Interviewer: The starting design is a nanobody against a two-component system response regulator from Burkholderiales.

The target is: MRTLFVEDNAELREQIGELLAEEGLAVVDCDCAEDALRLYTTQRFDLVITDVSLPQMSGIDLARAILRAQPGAWVVFLSGYALGENLSSFGPHVRALLKPFELEQLQALVEAVRASCSLRA

The nanobody is: QVQLVESGGGSVQPGGSLRLSCVVSGYGFIIGYWGWFRQVPGKGLEWVSGILTEPGSTYYADSVKGRFTISQDNAKNTVYLQMNSLKPEDTAMYYCAAFIVPYDEPYPRMYWGKGTQVTVSS

Predicted complex (target, then binder):
């Protein structure tokens, strides 16, 4: 599955990017939401994983732009704090992981996305 | 088809002001995000400012905060960049870009204008 991963911290981006690749994801990463919007249009992504805290536009702002264009997109927020909002108000495939997260949580999300993609035929 | 056209560039003295406009022409589309970018010859493309069309949140690069203001007129499919207190380092080709879902192509694309030159010199 092709995954867009957005994280401004270079060390975390490398570490989490490796974890995602170990789960069998084809990862394209970047360090800001503005570049993520551009990359989102250059190829088809099955999953967007974004840190909430990004410079300038937040990961929430990024998600709003993507979901306005593709309401069914899979978006996973990575957050250092519990999000107070109702994630279902963003879209049916919006999820969050609290950092640090357990591998099993990531694996469950990946399987949900995989199942959704197989139904697109 | 969707096309972006910038206007409003020109030459001004330091401390001067310019207002850039960018209009989307075409039919049947949704604009999710507007961005202004600039490029100095021999340098990479620099993001300057952006606006989410809904809910209208605005963003600025640190180098332009307090001097530049982005705004939109959704009824005219137009974005503006008001540039005040211009400095020689603001000299660049300015491009607008938009994250757009065309009605007949139900996948988002990034469309770019051809650019408008801004020159700040005494």
């Amino acid at each position: 599955m092709r995954t867009l991963f957005v994280e401004d911290n270079a060390e975390l981006r490398e570490q989490i990017g490796e974890l995602l690749a170990e789960e069998g994801l084809a990862v394209v990463d970047c360090d800001c939401a503005e570049d993520a919007l551009r990359l989102y249009t250059t190829q088809r992504f099955d999953l967007v994983i974004t840190d909430v805290s990004l410079p300038q536009m937040s990961g929430i702002d990024l998600a709003r732009a993507i979901l306005r264009a593709q309401p069914g997109a899979w978006v996973v927020f990575l957050s250092g704090y519990a999000l107070g909002e109702n994630l279902s108000s963003f879209g049916p495939h919006v999820r969050a992981l609290l950092k640090p997260f357990e591998l099993e949580q990531l694996q469950a999300l990946v399987e949900a996305v995989r199942a959704s993609c197989s139904l697109r035929a | 088809q969707v096309q972006l056209v910038e206007s409003g560039g020109g030459s001004v003295q330091p401390g001067g002001s310019l207002r850039l406009s960018c209009v989307v022409s075409g039919y049947g589309f949704i604009i999710g995000y507007w961005g202004w970018f600039r490029q100095v010859p021999g340098k990479g493309l620099e993001w300057v400012s952006g606006i989410l069309t809904e809910p209208g949140s605005t963003y600025y690069a640190d180098s332009v905060k307090g001097r530049f203001t982005i705004s939109q007129d959704n009824a005219k499919n137009t974005v503006y960049l008001q540039m005040n207190s211009l400095k020689p380092e603001d000299t660049a080709m300015y491009y607008c870009a938009a994250f757009i879902v065309p009605y007949d192509e139900p996948y988002p694309r990034m469309y770019w204008g051809k650019g408008t030159q801004v020159t700040v010199s005494s």

How does it sit?

Designer: It covers a mostly helical patch. Numbered sequentially, not by an antibody scheme, its CDR3 residues F99, V101, P108 and M110 lie across target L37, R38, Y40, T41 and A69, while its P106 and Y107 reach the adjoining loops. In CDR2, L52 and Y59 meet the area around target M57 and D61. CDR1 adds I30 and Y33, and the framework adds W47. All structures and binding outcomes here are predicted, not measured.

Interviewer: What happens with Y33G+V101D+P106F?

Designer: Computed binding goes down, and the variant has no reliable pose. In the working design, Y33 rests on target L37 and M57, V101 touches target A69, and P106 makes a backbone hydrogen bond to target Q70. Removing a ring and putting a charge beside alanine could both be costly, but the changes aren't separated.

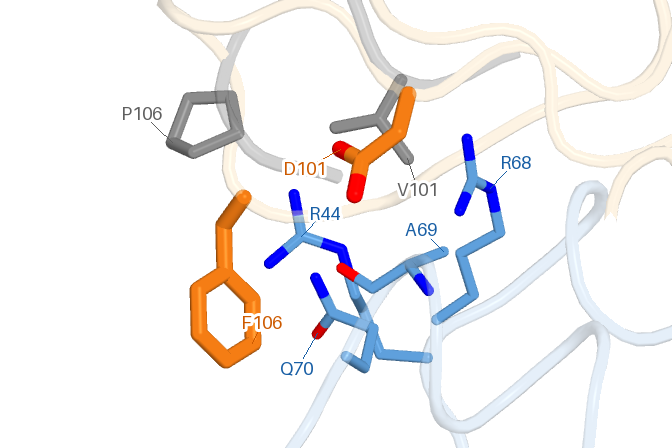
P106F and V101D overlaid on the earlier pose near target R44, R68, A69 and Q70, with old side chains gray, new ones orange and target residues blue. Dashes in these pictures mark polar contacts in a single prediction; only those that persist from model to model count as bonds in the text.

Interviewer: And F99H+Y107W?

Designer: Computed binding falls sharply. Binder F99 lies against target L37, Y40, T41 and A69, and binder Y107 hydrogen-bonds to the backbone of target Y40 and Q43. The new contacts are uncertain, but histidine may be too polar, and tryptophan lacks tyrosine's hydroxyl.

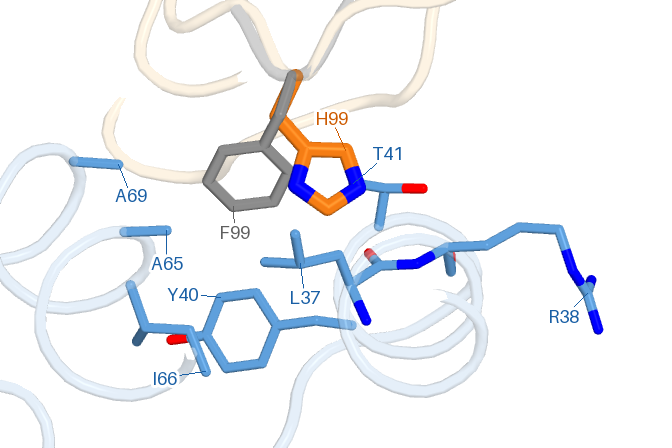
F99H overlaid on the earlier pose, among target L37, Y40, T41 and A69.

Interviewer: What about T53V+F99E+Y107I?

Designer: Again computed binding goes far down, with no dependable placement. Binder T53, in CDR2, only grazes target R68, so I suspect the other changes more: glutamate brings charge to a largely nonpolar patch, and isoleucine's side chain cannot hydrogen-bond.

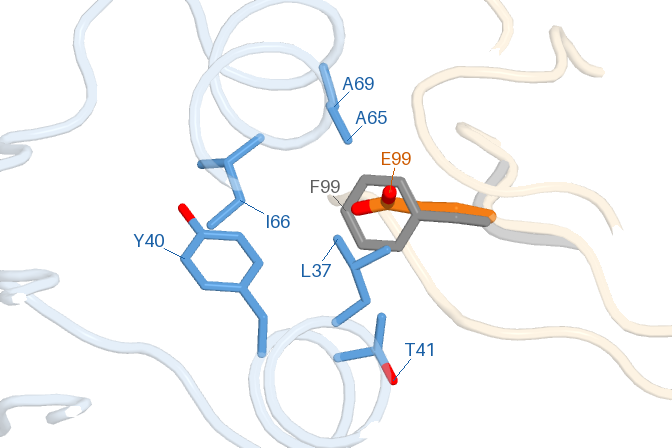
F99E superimposed on the earlier pose, with target L37, Y40, I66 and A69.

Interviewer: How does L52H+Y59L fare in CDR2?

Designer: It brings a large drop in computed binding. Binder L52 contacts target M57, D61 and A65, while binder Y59 lies along target Q56 and M57 and hydrogen-bonds to D61. No clear pose emerges, but leucine cannot supply that bond, and histidine may suit the methionine less well.

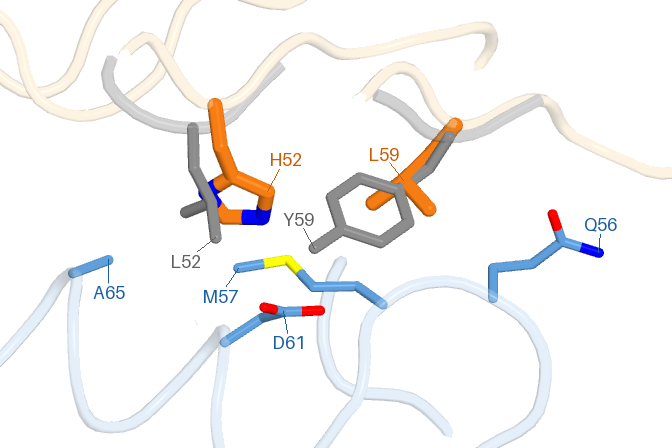
L52H and Y59L beside target Q56, M57, D61 and A65.

Interviewer: And Y107G+M110T?

Designer: Computed binding declines, and the placement is uncertain. Glycine removes the ring that leans on target R44 and Q70, and threonine is shorter than the methionine spanning target L37, R38 and T41. CDR3 probably covers less surface.

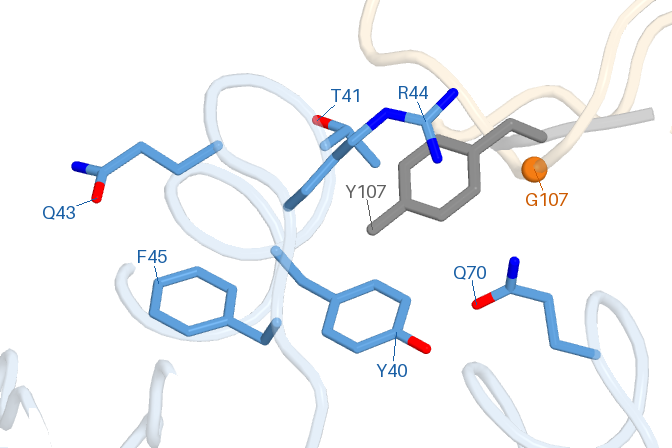
Y107G near target Y40, Q43, R44 and Q70.

Interviewer: What does I30Y+V101W do?

Designer: It sends computed binding far down. Binder I30 touches target R68, and binder V101 touches target A69. There may be no room for large rings there, though without a trustworthy pose that is an inference.

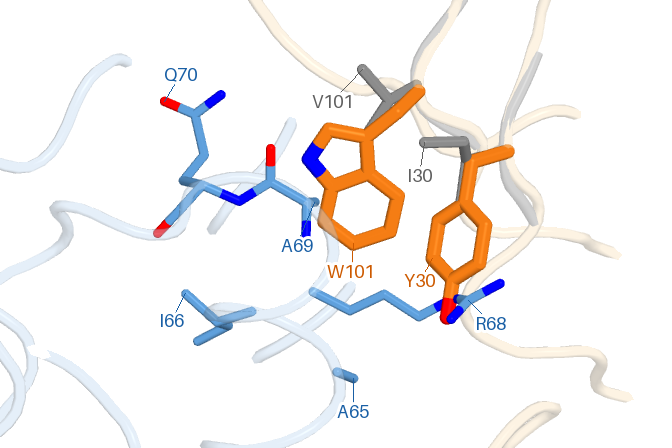
I30Y and V101W laid onto the earlier pose, by target A65, R68 and A69.

Interviewer: How about Y33N+F99Y+V101R?

Designer: Computed binding drops steeply, leaving the pose unresolved. All three changes add polarity where the binder meets nonpolar side chains, including target L37, M57 and A69. That mismatch is plausible, but I can't single out one change.

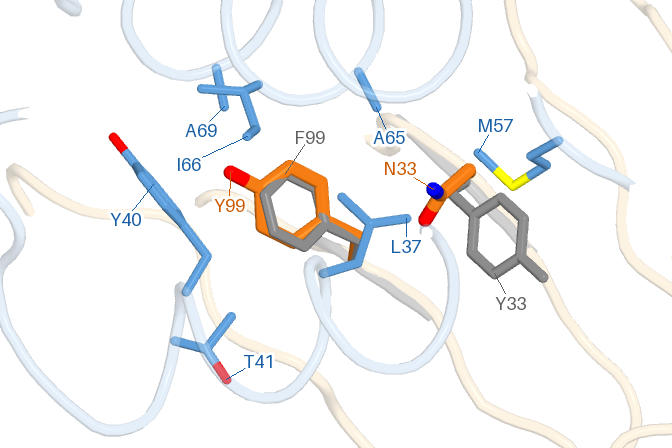
Y33N and F99Y overlaid on the earlier pose, with target L37, Y40, M57 and A69.

Interviewer: And Y107R alone?

Designer: Computed binding goes down, which shows that this position matters by itself. The variant can't be placed with confidence. Flexible arginine may fail to reproduce tyrosine's hydrogen bonds to the target backbone, and it would bring positive charge near target R44.

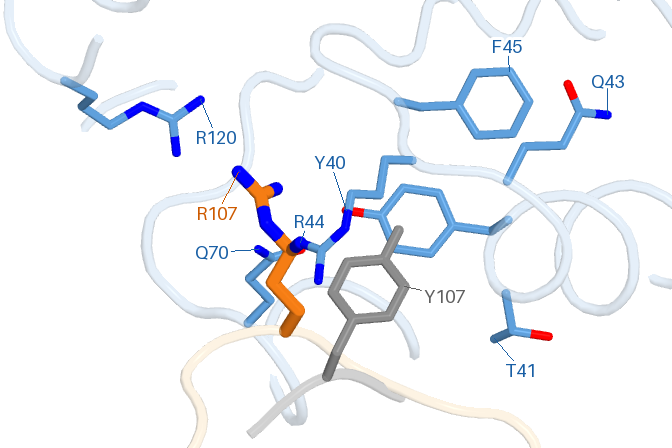
Y107R with target Y40, Q43, R44, Q70 and R120.

Interviewer: What comes of E54D+S57N+M110Y?

Designer: Computed binding goes up a great deal, and this becomes the working design. Binder N57 hydrogen-bonds to target D61, where serine had no consistent contact. Binder Y110 meets target L37, R38 and T41 as methionine did, perhaps more snugly, while D54, like the glutamate, only brushes target R68. Elsewhere, binder T53 gains a hydrogen bond to target R68, and binder P108 reaches target T41. The gain belongs to the changes as a group.

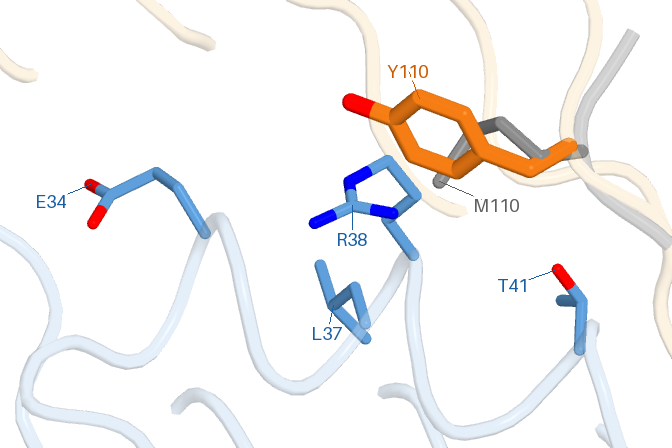
M110Y beside target E34, L37, R38 and T41.

Interviewer: From there, what about N57Y+P108W?

Designer: Computed binding falls a long way, with no convincing pose. Tyrosine replaces the amide bonded to target D61, and tryptophan replaces a proline tucked against target Y40, T41, A69 and Q70. Proline is compact and restricts the backbone, so crowding or a reshaped loop could contribute.

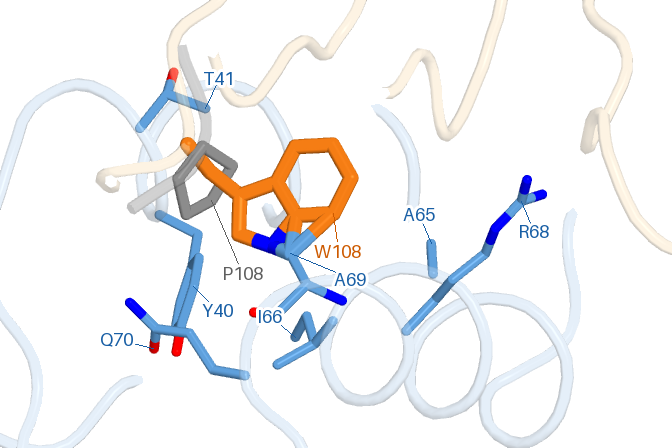
P108W among target Y40, T41, A69 and Q70.

Interviewer: And R109G, in CDR3?

Designer: Computed binding rises, and the change is kept. Both arginine and glycine hardly reach target T41, and binder F99 loses its contact with target Y40, so the contacts don't explain the gain. Glycine might let the loop settle more easily.

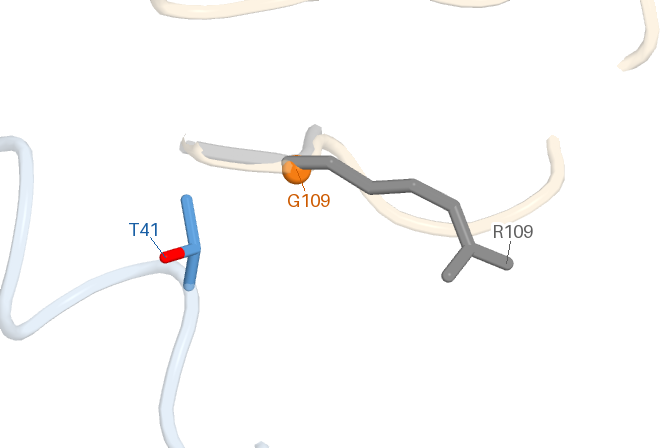
R109G next to target T41.

Interviewer: What does G32A+T53V give?

Designer: Higher computed binding, so both join the working design. In CDR1, glycine only skimmed target R68, whereas alanine rests against both A65 and R68. Valine gives up threonine's hydrogen bond to that arginine, but binder I31 gains a backbone hydrogen bond to it. Binder F99 regains target Y40 and adds I66, while binder P108 loses target T41. The alanine methyl may fill a small gap, though neither change is isolated.

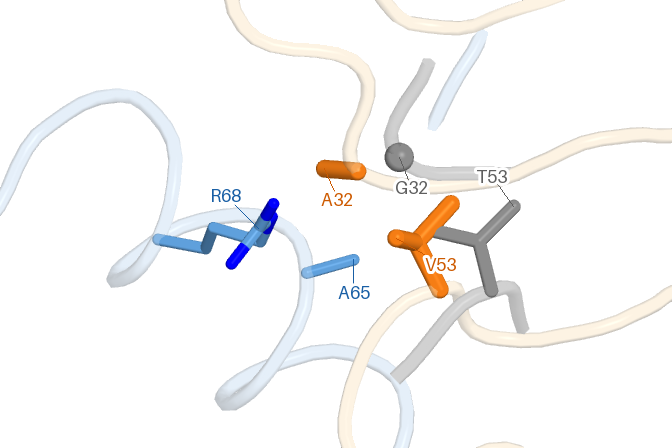
G32A and T53V with target A65 and R68.

Interviewer: How does G109H compare?

Designer: Computed binding goes down, so glycine stays. Histidine likewise makes only marginal contact with target T41. Binder D54 gains a salt bridge to target R68, but binder Y107 stops packing against target Y40. A side chain here may disturb its neighbours in the loop.

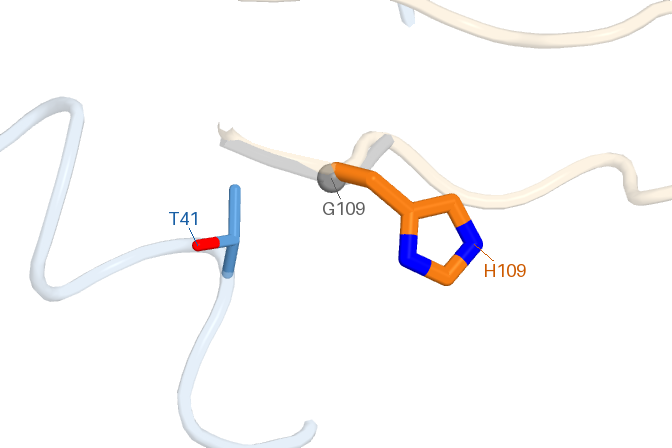
G109H next to target T41.

Interviewer: And F99M+G109Y?

Designer: The loss in computed binding is large. Methionine keeps target L37, Y40 and T41 but misses I66 and A69, and the new tyrosine scarcely meets T41. Binder Y107 loses its hydrogen bonds to the target backbone, and binder Y110 leaves target L37. New contacts, from binder D54 to target R68 and binder P108 to target T41, apparently don't compensate.

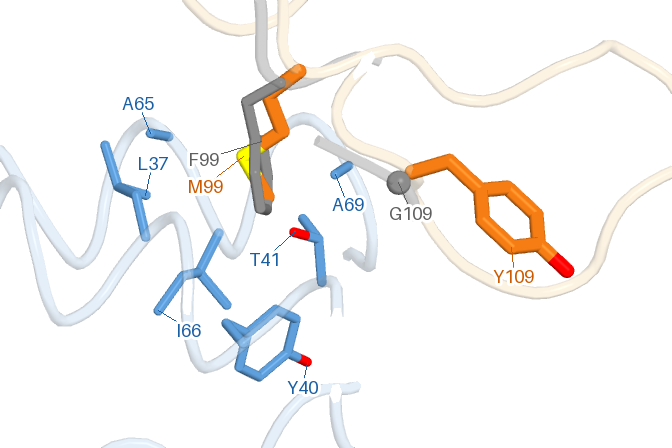
F99M and G109Y near target L37, Y40, T41, I66 and A69.

Interviewer: What about F99V?

Designer: It lowers computed binding. Valine retains target T41 but loses L37, Y40, I66 and A69, although binder D54 and P108 again pick up target R68 and T41, respectively. Being hydrophobic seems insufficient without the ring's reach.

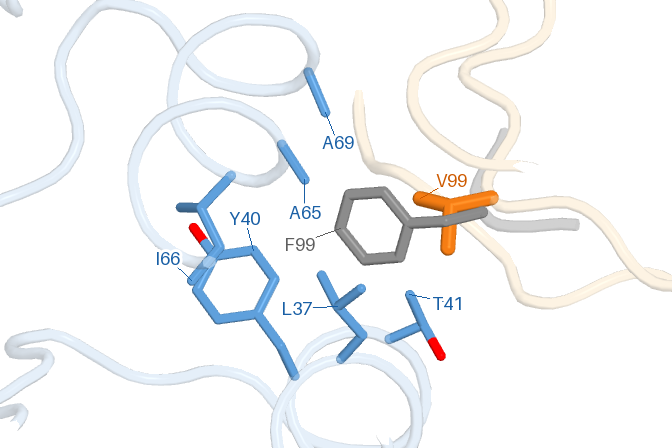
F99V among target L37, Y40, T41, I66 and A69.

Interviewer: Which design comes out best?

Designer: The one carrying G32A+T53V+E54D+S57N+R109G+M110Y, with a confidently predicted interface and computed binding far above the start.

Its sequence is: QVQLVESGGGSVQPGGSLRLSCVVSGYGFIIAYWGWFRQVPGKGLEWVSGILVDPGNTYYADSVKGRFTISQDNAKNTVYLQMNSLKPEDTAMYYCAAFIVPYDEPYPGYYWGKGTQVTVSS

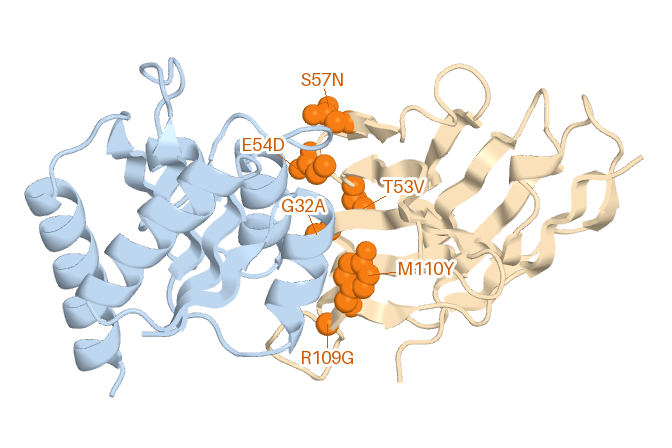
The whole final complex, with the target pale blue, the binder pale orange and side chains that differ from the start as orange spheres.

Interviewer: So what does this target want from a binder?

Designer: Most clearly, the predictions favor phenylalanine at binder position 99, spanning target L37, Y40, T41, I66 and A69, tyrosine at 107 for hydrogen bonds to the target backbone, and glycine at 109. Single changes support each.

Grouped changes suggest keeping the binder's Y33 and Y110 over target L37, its L52 and Y59 at target D61, and its compact, nonpolar I30, A32, V101 and P108 around target R68 and A69. Binder N57 arrives in a favorable group, though its hydrogen bond isn't among the final design's main contacts.

The predictions disfavor polar or charged groups on the nonpolar patch, trimming the interface aromatics, and large rings where compact side chains already fit.